The target is Tubby-related protein 3 from Nosema.

Target sequence: MANFEESNTRNYFSNTTRTSPMLISTRIDSSSLLDQSVDIESLLFDPYPVDRVSKGKVTVEKGFCSLYQYENQSNPGRILLYAYRRFCGFEIYRKGESKDFFIGSLKSNLIGTEYVLRTKDGNILSIKYHTAWFKRRKPRTFTVLFYKNVDKVDISKYPIVMRNKEPFHNSESNSYSLNFNGRVTTPSVKNFQLVHPLDPTYITLTFGKISPTTYIMDHTYPLSAFLGFSVALGALDKKLFCD

Starting minibinder sequence: MTPEERRALLREIEAKLARELARRLGLPSPDEVLPDVRFMVTVNFVKLSDEELERLGRLPADELLEEFLRIVAETEERRRRRQEQGNVSRFRRR

Predicted complex (target, then binder):
């Protein structure tokens, strides 16, 4: 169910730090890149480098107004972004040194099928959940349209389109699966990987449940943590026609 | 070459690719595909040497597009094989 092929967002961080001989480590895996020196401002608001993956998590605190908090492994124990659920959407904040800052809102329609992220710079992205009402037993699909490129130029005429990667269906076990490379340990309809349809092997965002209150959120180029967090909030939100 | 020269070369390659794609698809403007082309070039050409980029930049548009598709296919296959070495997570429909 991949119906939308219109498409924008990029830019880049050059991998200019790979020039010196290094002492041989006994092993290096993809979850532990040695050169993780992206500063917090760039992590939050600039595209993550194309050849690295930012490892993070989102914690959900249920309550009268549910609270969603983003942390990054390179800054352990430090909440970098958070959001409060509001009527039809979320208000999103960043942590500051002396005070916190409102940075945008992710607004939904009443039934939770469309979300729009707005900031002081206008509409940034939208998320559209596609309802397959005649095939409700399939996992949901969604499309994200990006209205700004990585240089923050307005591309609304031809936005970048991404979508969730469709999971494999095993008819013998009546289950759906995606390869999360061991990062996701709990089945959930909220788990997803975000890809550009022209290159479905390049996963820009991985989001998946690891405990009742905690989800991993790993992202890379062209996303910033703010953009990734906003897409994650859409997936976490309750929807009237879906579970 | 310098990082600035490399970036400029990538922009030339992207523009040439977008023009050729728009021509083949019958689109009124390369701008309809340029953001997609730029994304694909960025993620698939990141590890190419300066020498290989210079070679690609000298190709006629139709040959450049064929090389681009080959590089994308090779990169996607490499990523697919790496992903198949990882654990698989499951979920059930509701």
């Amino acid at each position: 169910m991949a119906n939308f092929e219109e498409s924008n967002t990029r830019n880049y961080f050059s991998n200019t730090t790979r020039t010196s001989p290094m002492l041989i480590s006994t092993r290096i895996d993809s979850s532990s890149l040695l050169d993780q020196s992206v500063d917090i401002e760039s992590l939050l608001f600039d595209p993550y480098p194309v050849d690295r993956v930012s490892k993070g998590k989102v914690t959900v605190e249920k309550g009268f107004c549910s609270l969603y908090q983003y942390e990054n492994q390179s800054n352990p124990g430090r909440i970098l972004l958070y959001a409060y659920r509001r009527f039809c959407g979320f208000e999103i904040y960043r942590k500051g040194e002396s005070k916190d800052f409102f940075i945008g809102s992710l607004k939904s329609n009443l039934i939770g099928t469309e979300y729009v992220l707005r900031t002081k710079d206008g509409n940034i992205l939208s998320i559209k959940y596609h309802t397959a009402w005649f095939k409700r037993r399939k996992p949901r699909t969604f499309t994200v349209l990006f209205y700004k490129n990585v240089d923050k130029v307005d591309i609304s005429k031809y936005p970048i389109v991404m979508r969730n990667k469709e999971p494999f269906h095993n008819s013998e076990s009546n289950s759906y699966s995606l390869n999360f490379n061991g990062r996701v340990t709990t089945p959930s309809v909220k788990n997803f990987q975000l890809v550009h349809p022209l290159d479905p092997t390049y996963i820009t965002l991985t989001f998946g449940k690891i405990s009742p209150t905690t989800y991993i959120m790993d992202h890379t180029y062209p996303l910033s943590a703010f953009l990734g967090f906003s897409v994650a909030l859409g997936a976490l939100d309750k929807k009237l026609f879906c579970d | 070459m310098t990082p600035e020269e490399r970036r400029a070369l990538l922009r030339e390659i992207e523009a040439k690719l977008a023009r050729e794609l728009a021509r083949r698809l019958g689109l009124p403007s390369p701008d309809e595909v340029l953001p997609d082309v730029r994304f694909m070039v960025t993620v698939n050409f990141v590890k190419l040497s300066d020498e290989e980029l210079e070679r690609l930049g000298r190709l006629p548009a139709d040959e450049l597009l064929e090389e681009f598709l080959r590089i994308v296919a090779e990169t996607e296959e490499r990523r697919r094989r790496r992903q198949e070495q990882g654990n698989v997570s499951r979920f059930r429909r509701r």

All structures and binding changes described here are computed predictions, unconfirmed by measurement.

What does Glu32→Lys/Asp36→Glu do to the binder? In its helix 2, Glu32 rests against target Tyr158, while Asp36 hydrogen-bonds to target His196 and touches target Leu198. The pair is predicted to weaken binding greatly. Lys32 still meets Tyr158, but Glu36 keeps only a contact with His196, without the hydrogen bond. The longer acid may fit poorly, though the charge reversal could also contribute.

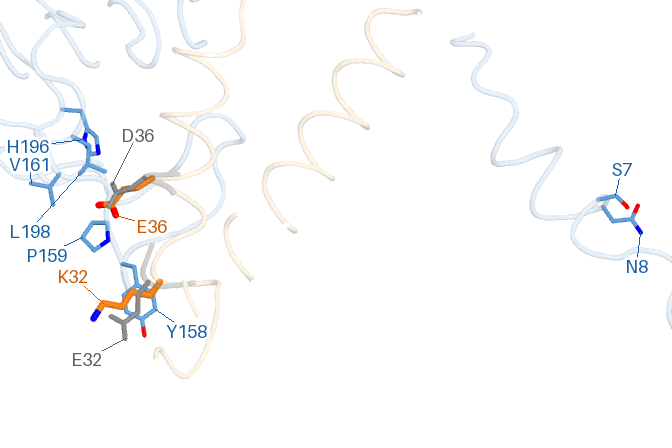
Glu32→Lys/Asp36→Glu near target Tyr158, His196 and Leu198, with old side chains gray, new ones orange and target residues blue. The close-ups each come from a single predicted structure, whose polar contacts are dashed; the text counts only contacts that most of the models share.

How does Asp36→Glu/Arg94→Leu fare? This trial pairs the same edit beside target His196 with one at the binder's last residue, which has no stable contact. The calculation disfavors it. Glu36 now touches only target Leu198, and Leu94 grazes target Arg137 and Val189. Both glutamate variants lose the hydrogen bond, suggesting that it depends on aspartate's shorter reach.

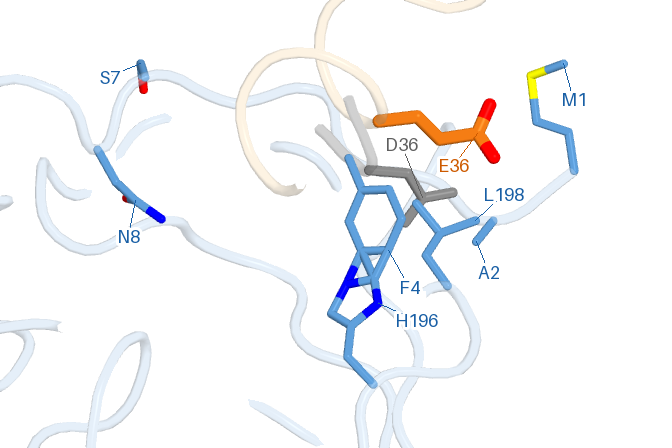
Asp36→Glu with target His196 and Leu198.

What happens with Asp36→Phe/Phe39→Val? Both binder residues contact target His196, and Phe39 also lies against target Tyr202 and Pro222. Predicted binding weakens sharply. Phe36 touches His196 and Leu198 but cannot supply the hydrogen bond, and Val39 only brushes its target neighbors. A ring at position 36 apparently cannot make up for what the two original side chains provide.

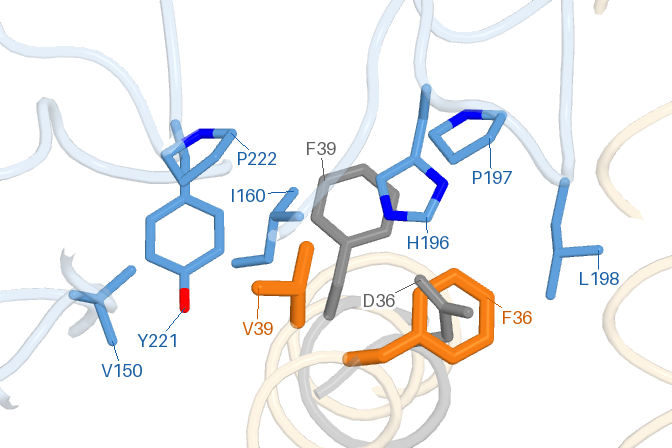
Asp36→Phe/Phe39→Val among target Ile160, His196, Leu198, Tyr221 and Pro222.

What comes of Arg38→Glu/Arg92→Ser? Binder Arg38, in helix 2, has no lasting target contact, while Arg92, near the C-terminus, hydrogen-bonds to the backbone of target Ser173. The edits are strongly disfavored, and the binder can no longer be placed reliably. Losing that bond or making the binder more negative might be responsible, but there are no dependable contacts to check.

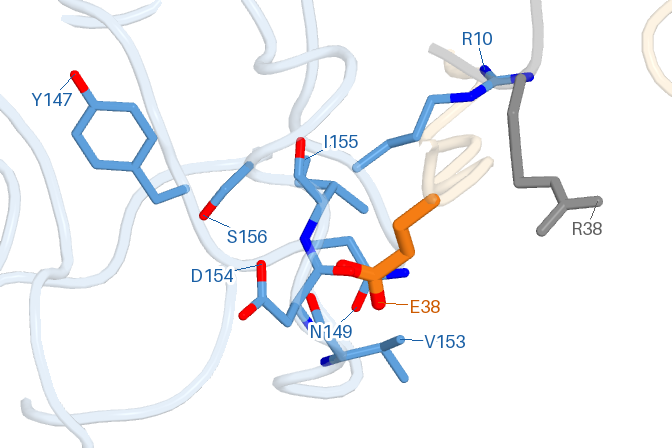
Arg38→Glu, overlaid on the earlier design's pose, near target Val153, Asp154 and Ile155.

Does Met40→His/Asn87→Ile help or hurt? Binder Met40 lies across target Leu198 and Asp199. Binder Asn87, in helix 4, touches target Gly182 and shares a backbone hydrogen bond with target Asn181. Binding is predicted to be much weaker, and the arrangement of the complex is uncertain. Histidine may be a poor substitute for flexible, nonpolar methionine, although neither edit is tested alone.

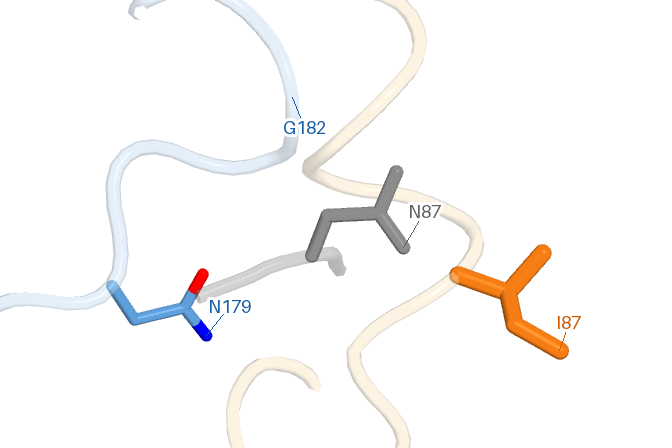
Asn87→Ile, overlaid on the earlier design's pose, beside target Asn179 and Gly182.

What about Leu34→Asn/Phe39→Trp? Binder Leu34 makes no regular target contact, whereas Phe39 sits among target His196, Tyr202 and Pro222. The calculation heavily disfavors this variant and finds no convincing placement for it. Tryptophan may be too large for the site, or asparagine, a poor helix former, may unsettle helix 2.

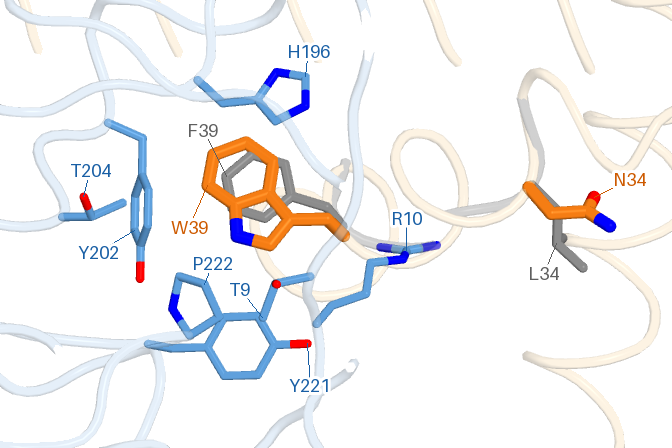
Leu34→Asn/Phe39→Trp, overlaid on the earlier design's pose, with target His196, Tyr202 and Pro222.

How does the binder respond to Met40→Gln/Phe91→Gln? Its Met40 covers target Leu198 and Asp199. Its Phe91 nestles against target Pro139, Tyr176 and Ser188, with a backbone hydrogen bond to Tyr176. The edits are predicted to weaken binding severely, leaving no trustworthy model of the complex. Both replace a nonpolar side chain with a polar amide, so lost hydrophobic contact at either site is a plausible cause.

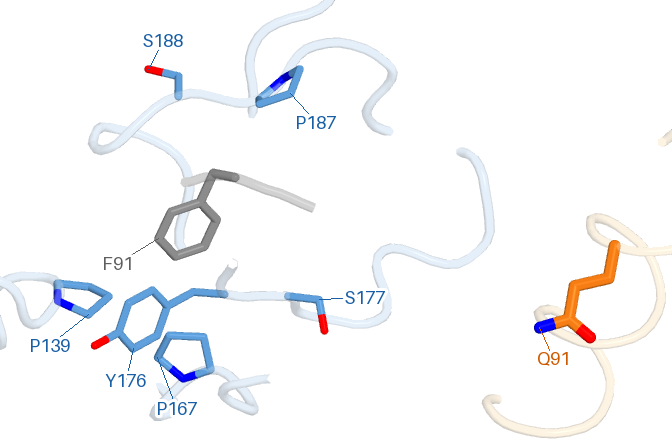
Phe91→Gln, overlaid on the earlier design's pose, near target Pro139, Tyr176 and Ser188.

Which way does Glu32→Leu/Thr42→Tyr move the prediction? Binder Glu32 touches target Tyr158, and Thr42, farther along helix 2, touches target Tyr221. The pair is strongly disfavored, so the starting sequence remains the best design so far. No reliable bound arrangement emerges. Tyrosine may crowd a spot suited to small threonine, but removing the acid could matter too.

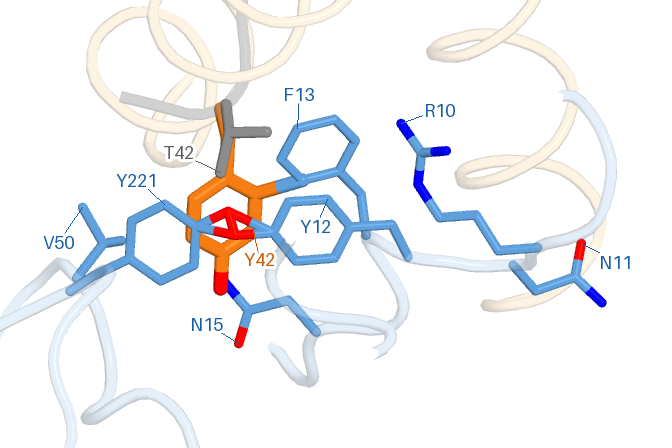
Thr42→Tyr with target Val50 and Tyr221.

What is the effect of Val43→Ile/Glu66→Arg? Binder Val43, in helix 2, meets target Val50, Tyr202 and Tyr221, while Glu66, in helix 4, has no consistent target partner. This pair is predicted to strengthen binding and is carried forward. The binder resettles, with Ile43 against both tyrosines and target Asp199 rather than Val50. Since Arg66 gains no stable contact, isoleucine's extra carbon filling space is the simplest explanation, though an effect of charge remains possible.

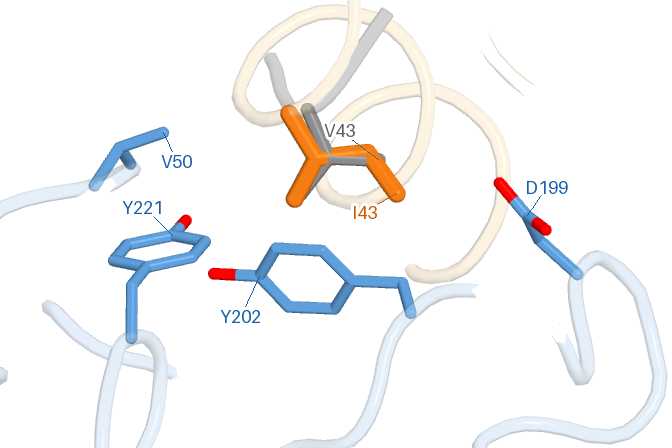
Val43→Ile among target Val50, Asp199, Tyr202 and Tyr221.

What follows from adding Val46→Tyr/Leu69→Arg? Binder Val46, in helix 2, touches target Val50, and Leu69, in helix 4, just grazes target Tyr12. The calculation favors the edits, and both are kept. Tyr46 spans target Val50 and Asp51. Arg69 hydrogen-bonds to the backbone of target Tyr12 and Phe13 and leans on Phe13, which binder Leu21 now reaches too. These gains seem to outweigh the loss of backbone hydrogen bonds at binder Ser89 and Phe91, but neither edit can take sole credit.

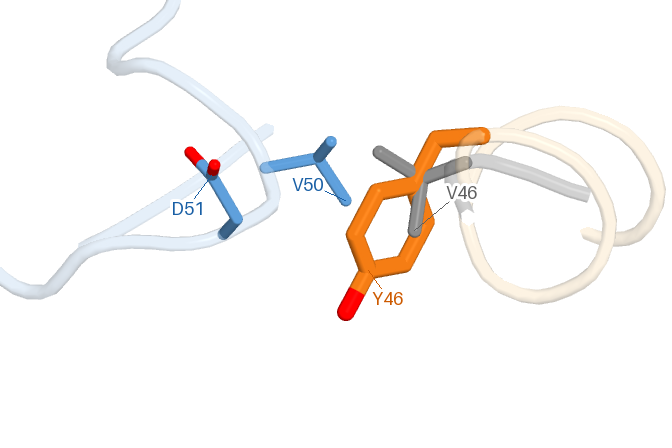
Val46→Tyr beside target Val50 and Asp51.

What if Ile43→Val/Arg69→Leu restores two starting residues? Binder Ile43 now contacts target Val50, Asp199, Tyr202 and Tyr221, and Arg69 holds the backbone of target Tyr12 and Phe13. The reversal is predicted to weaken binding and is dropped. Val43 falls short of Asp199, and binder positions 21, 68 and 69 all leave the Tyr12–Phe13 patch. Either loss could account for the result.

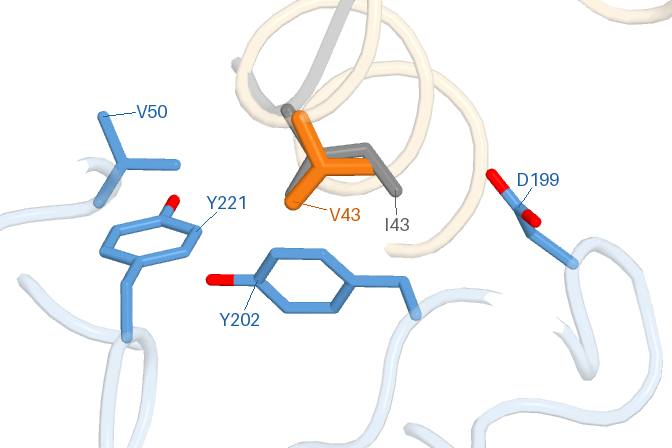
Ile43→Val with target Val50, Asp199, Tyr202 and Tyr221.

How does Phe39→Ala/Arg80→Trp compare with the best design so far? Binder Phe39 contacts target His196, Tyr202 and Pro222, and Arg80, in helix 4, touches target Thr201. Predicted binding is far weaker, with the binder's position unresolved. Alanine probably leaves a gap where the ring sat, and bulky tryptophan may add trouble of its own.

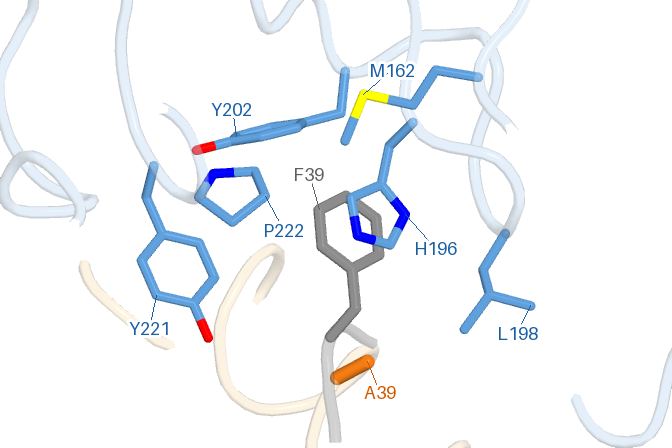
Phe39→Ala near target Met162, His196, Tyr202 and Pro222.

And what of Phe39→Ser/Glu74→Ile? The first edit replaces that same ring, and the second changes a helix 4 residue without a regular target partner. The calculation strongly disfavors the pair. Ser39 hydrogen-bonds to target His196, which binder Ile43 now touches too, but the ring's other contacts vanish. Binder Pro35 also leaves target Ile155 and Ile160, and binder Arg11 loses a salt bridge to target Asp151. A hydrogen bond seems poor compensation for a broad nonpolar surface.

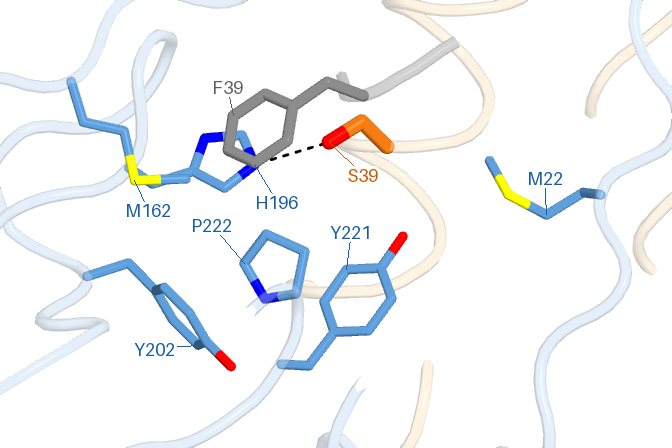
Phe39→Ser with target Met162, His196, Tyr202 and Pro222.

Where does Ser49→Pro/Glu76→Met lead? Binder Ser49 lies in a loop with no stable target contact, while Glu76, in helix 4, sits against target Asp199, another acid. Binding is predicted to strengthen, making this the best design so far. Met76 touches target Asp199 and Thr201. As the binder moves, its Phe39 reaches target Thr204, and its Leu21 and Phe68 leave the target's Tyr12–Phe13 patch. Relief of charge repulsion is a likely reason, although Pro49, still without a target partner, may help by stiffening the loop.

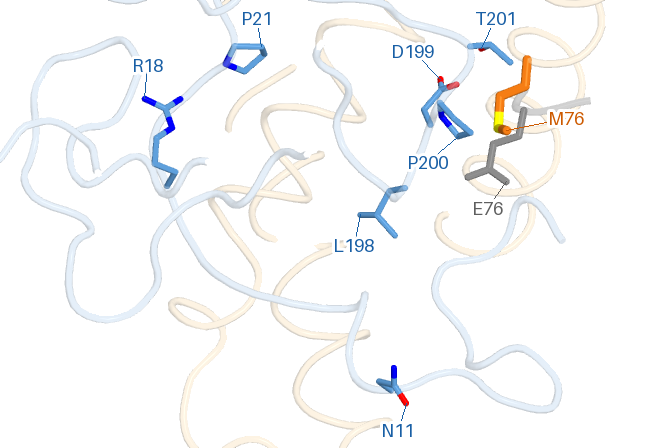
Glu76→Met beside target Asp199, Pro200 and Thr201.

What does the calculation make of Pro35→Lys/Arg69→Ala? Binder Pro35, in helix 2, rests on target Ile155 and Ile160, and Arg69 by now has no persistent contact. Predicted binding is essentially unchanged, and the edits are not kept. Lys35 lies along target Tyr158, Pro159 and Ile160, perhaps replacing proline's surface with its own carbon chain. Ala69 gains no partner, which suggests that arginine's earlier hydrogen bonds are dispensable at this stage.

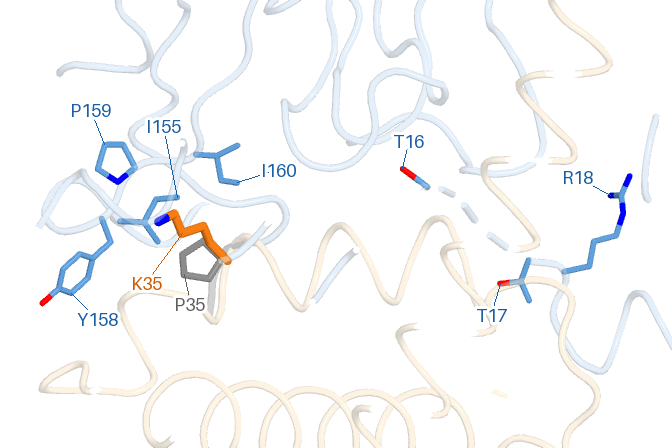
Pro35→Lys near target Ile155, Tyr158, Pro159 and Ile160.

How does Leu21→His/Phe68→Val turn out? Neither binder residue, in helices 1 and 4 respectively, still has a firm target contact. The pair is disfavored. The binder sits differently, but the replacements make no stable contacts either, so contacts do not explain the result. The original hydrophobic side chains may support the binder's own fold.

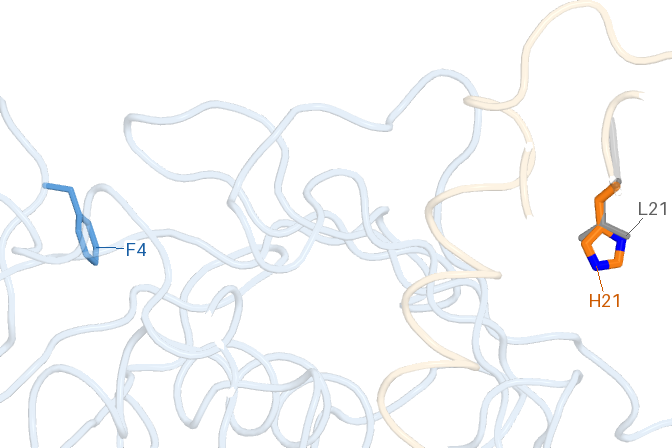
Leu21→His with target Phe4.

What results from Phe68→Leu/Arg79→Leu? Both are in binder helix 4, where Phe68 lacks a target partner and Arg79 forms a salt bridge with target Asp199 while touching target Thr201 and Tyr202. The edits are predicted to weaken binding greatly. Neither leucine engages the target, binder Met76 leaves Asp199, and binder Thr42 loses a hydrogen bond to target Tyr221. Arginine's charge and reach probably help position the binder, though the edit at 68 may share the blame.

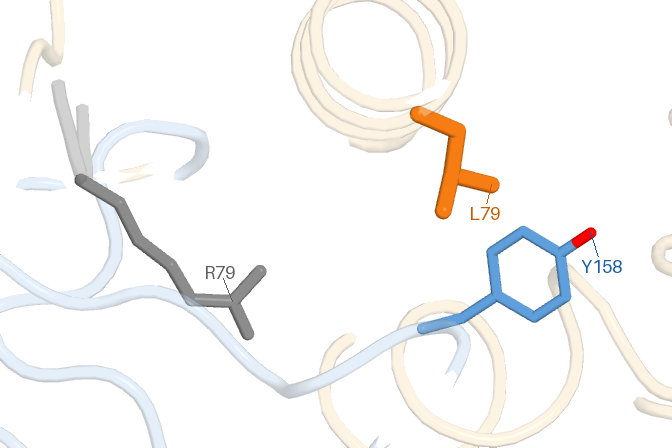
Arg79→Leu with target Tyr158, the old binder overlaid on the new pose.

How does Phe39→Met/Val41→Met fare? Binder Phe39 is now surrounded by target Met162, His196, Tyr202, Thr204 and Pro222, while binder Val41 has no lasting contact. The calculation disfavors the edits. Met39 retains Met162, His196 and Pro222 but misses Tyr202 and Thr204. Met41 adds no contact, and binder Asp36 slips off target Leu198. Methionine appears to fill the ring's place only in part.

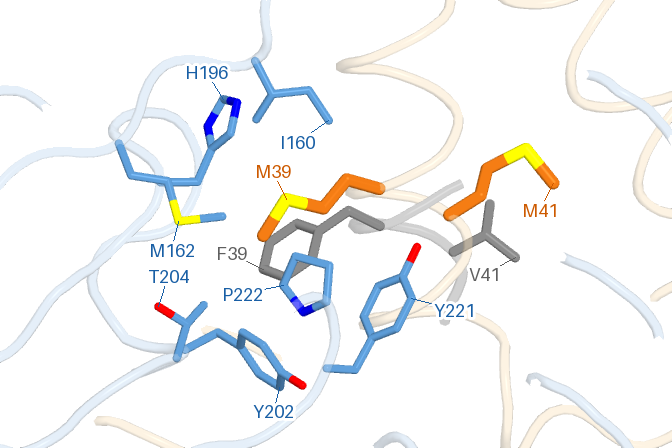
Phe39→Met/Val41→Met among target Met162, His196, Tyr202, Thr204 and Pro222.

The best design overall carries Val43→Ile/Val46→Tyr/Ser49→Pro/Glu66→Arg/Leu69→Arg/Glu76→Met. The calculation strongly favors it over the start and models its interface with confidence.

Final sequence: MTPEERRALLREIEAKLARELARRLGLPSPDEVLPDVRFMVTINFYKLPDEELERLGRLPADELLREFRRIVAETMERRRRRQEQGNVSRFRRR

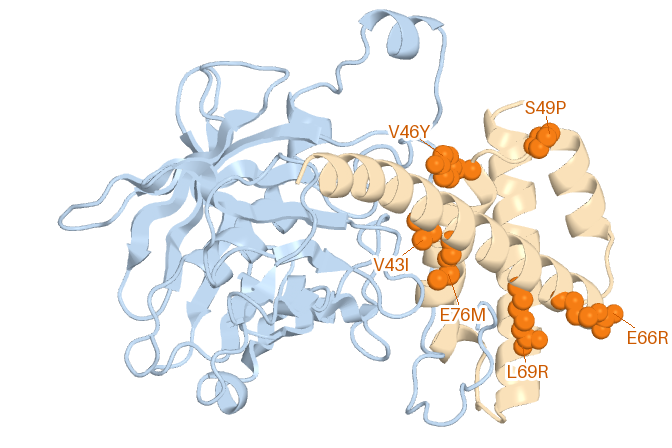
The whole final complex, with the target pale blue, the binder pale orange and side chains that differ from the start as orange spheres.

For this target, the predictions favor an interface carried by binder helix 2 and centered on phenylalanine at 39, against target His196, Tyr202 and Pro222. Every variant replacing that ring is disfavored, although each includes a second edit. Around it, the favored binder has a short acid at 36 to hydrogen-bond with target His196, flexible methionine at 40 over target Leu198, and small threonine at 42 to hydrogen-bond with target Tyr221. Isoleucine at 43 and tyrosine at 46 extend the packing around target Val50. Position 35 appears to accept either proline or lysine.

On binder helix 4, the predictions favor residues that suit the negative charge of target Asp199: arginine at 79 and uncharged methionine at 76. They argue against an acid at 76, glutamate or phenylalanine at 36, polar replacements at 40 and a bulky ring at 42. They also counsel care with the binder's hydrophobic Leu21 and Phe68, which may matter even without a stable hold on the target.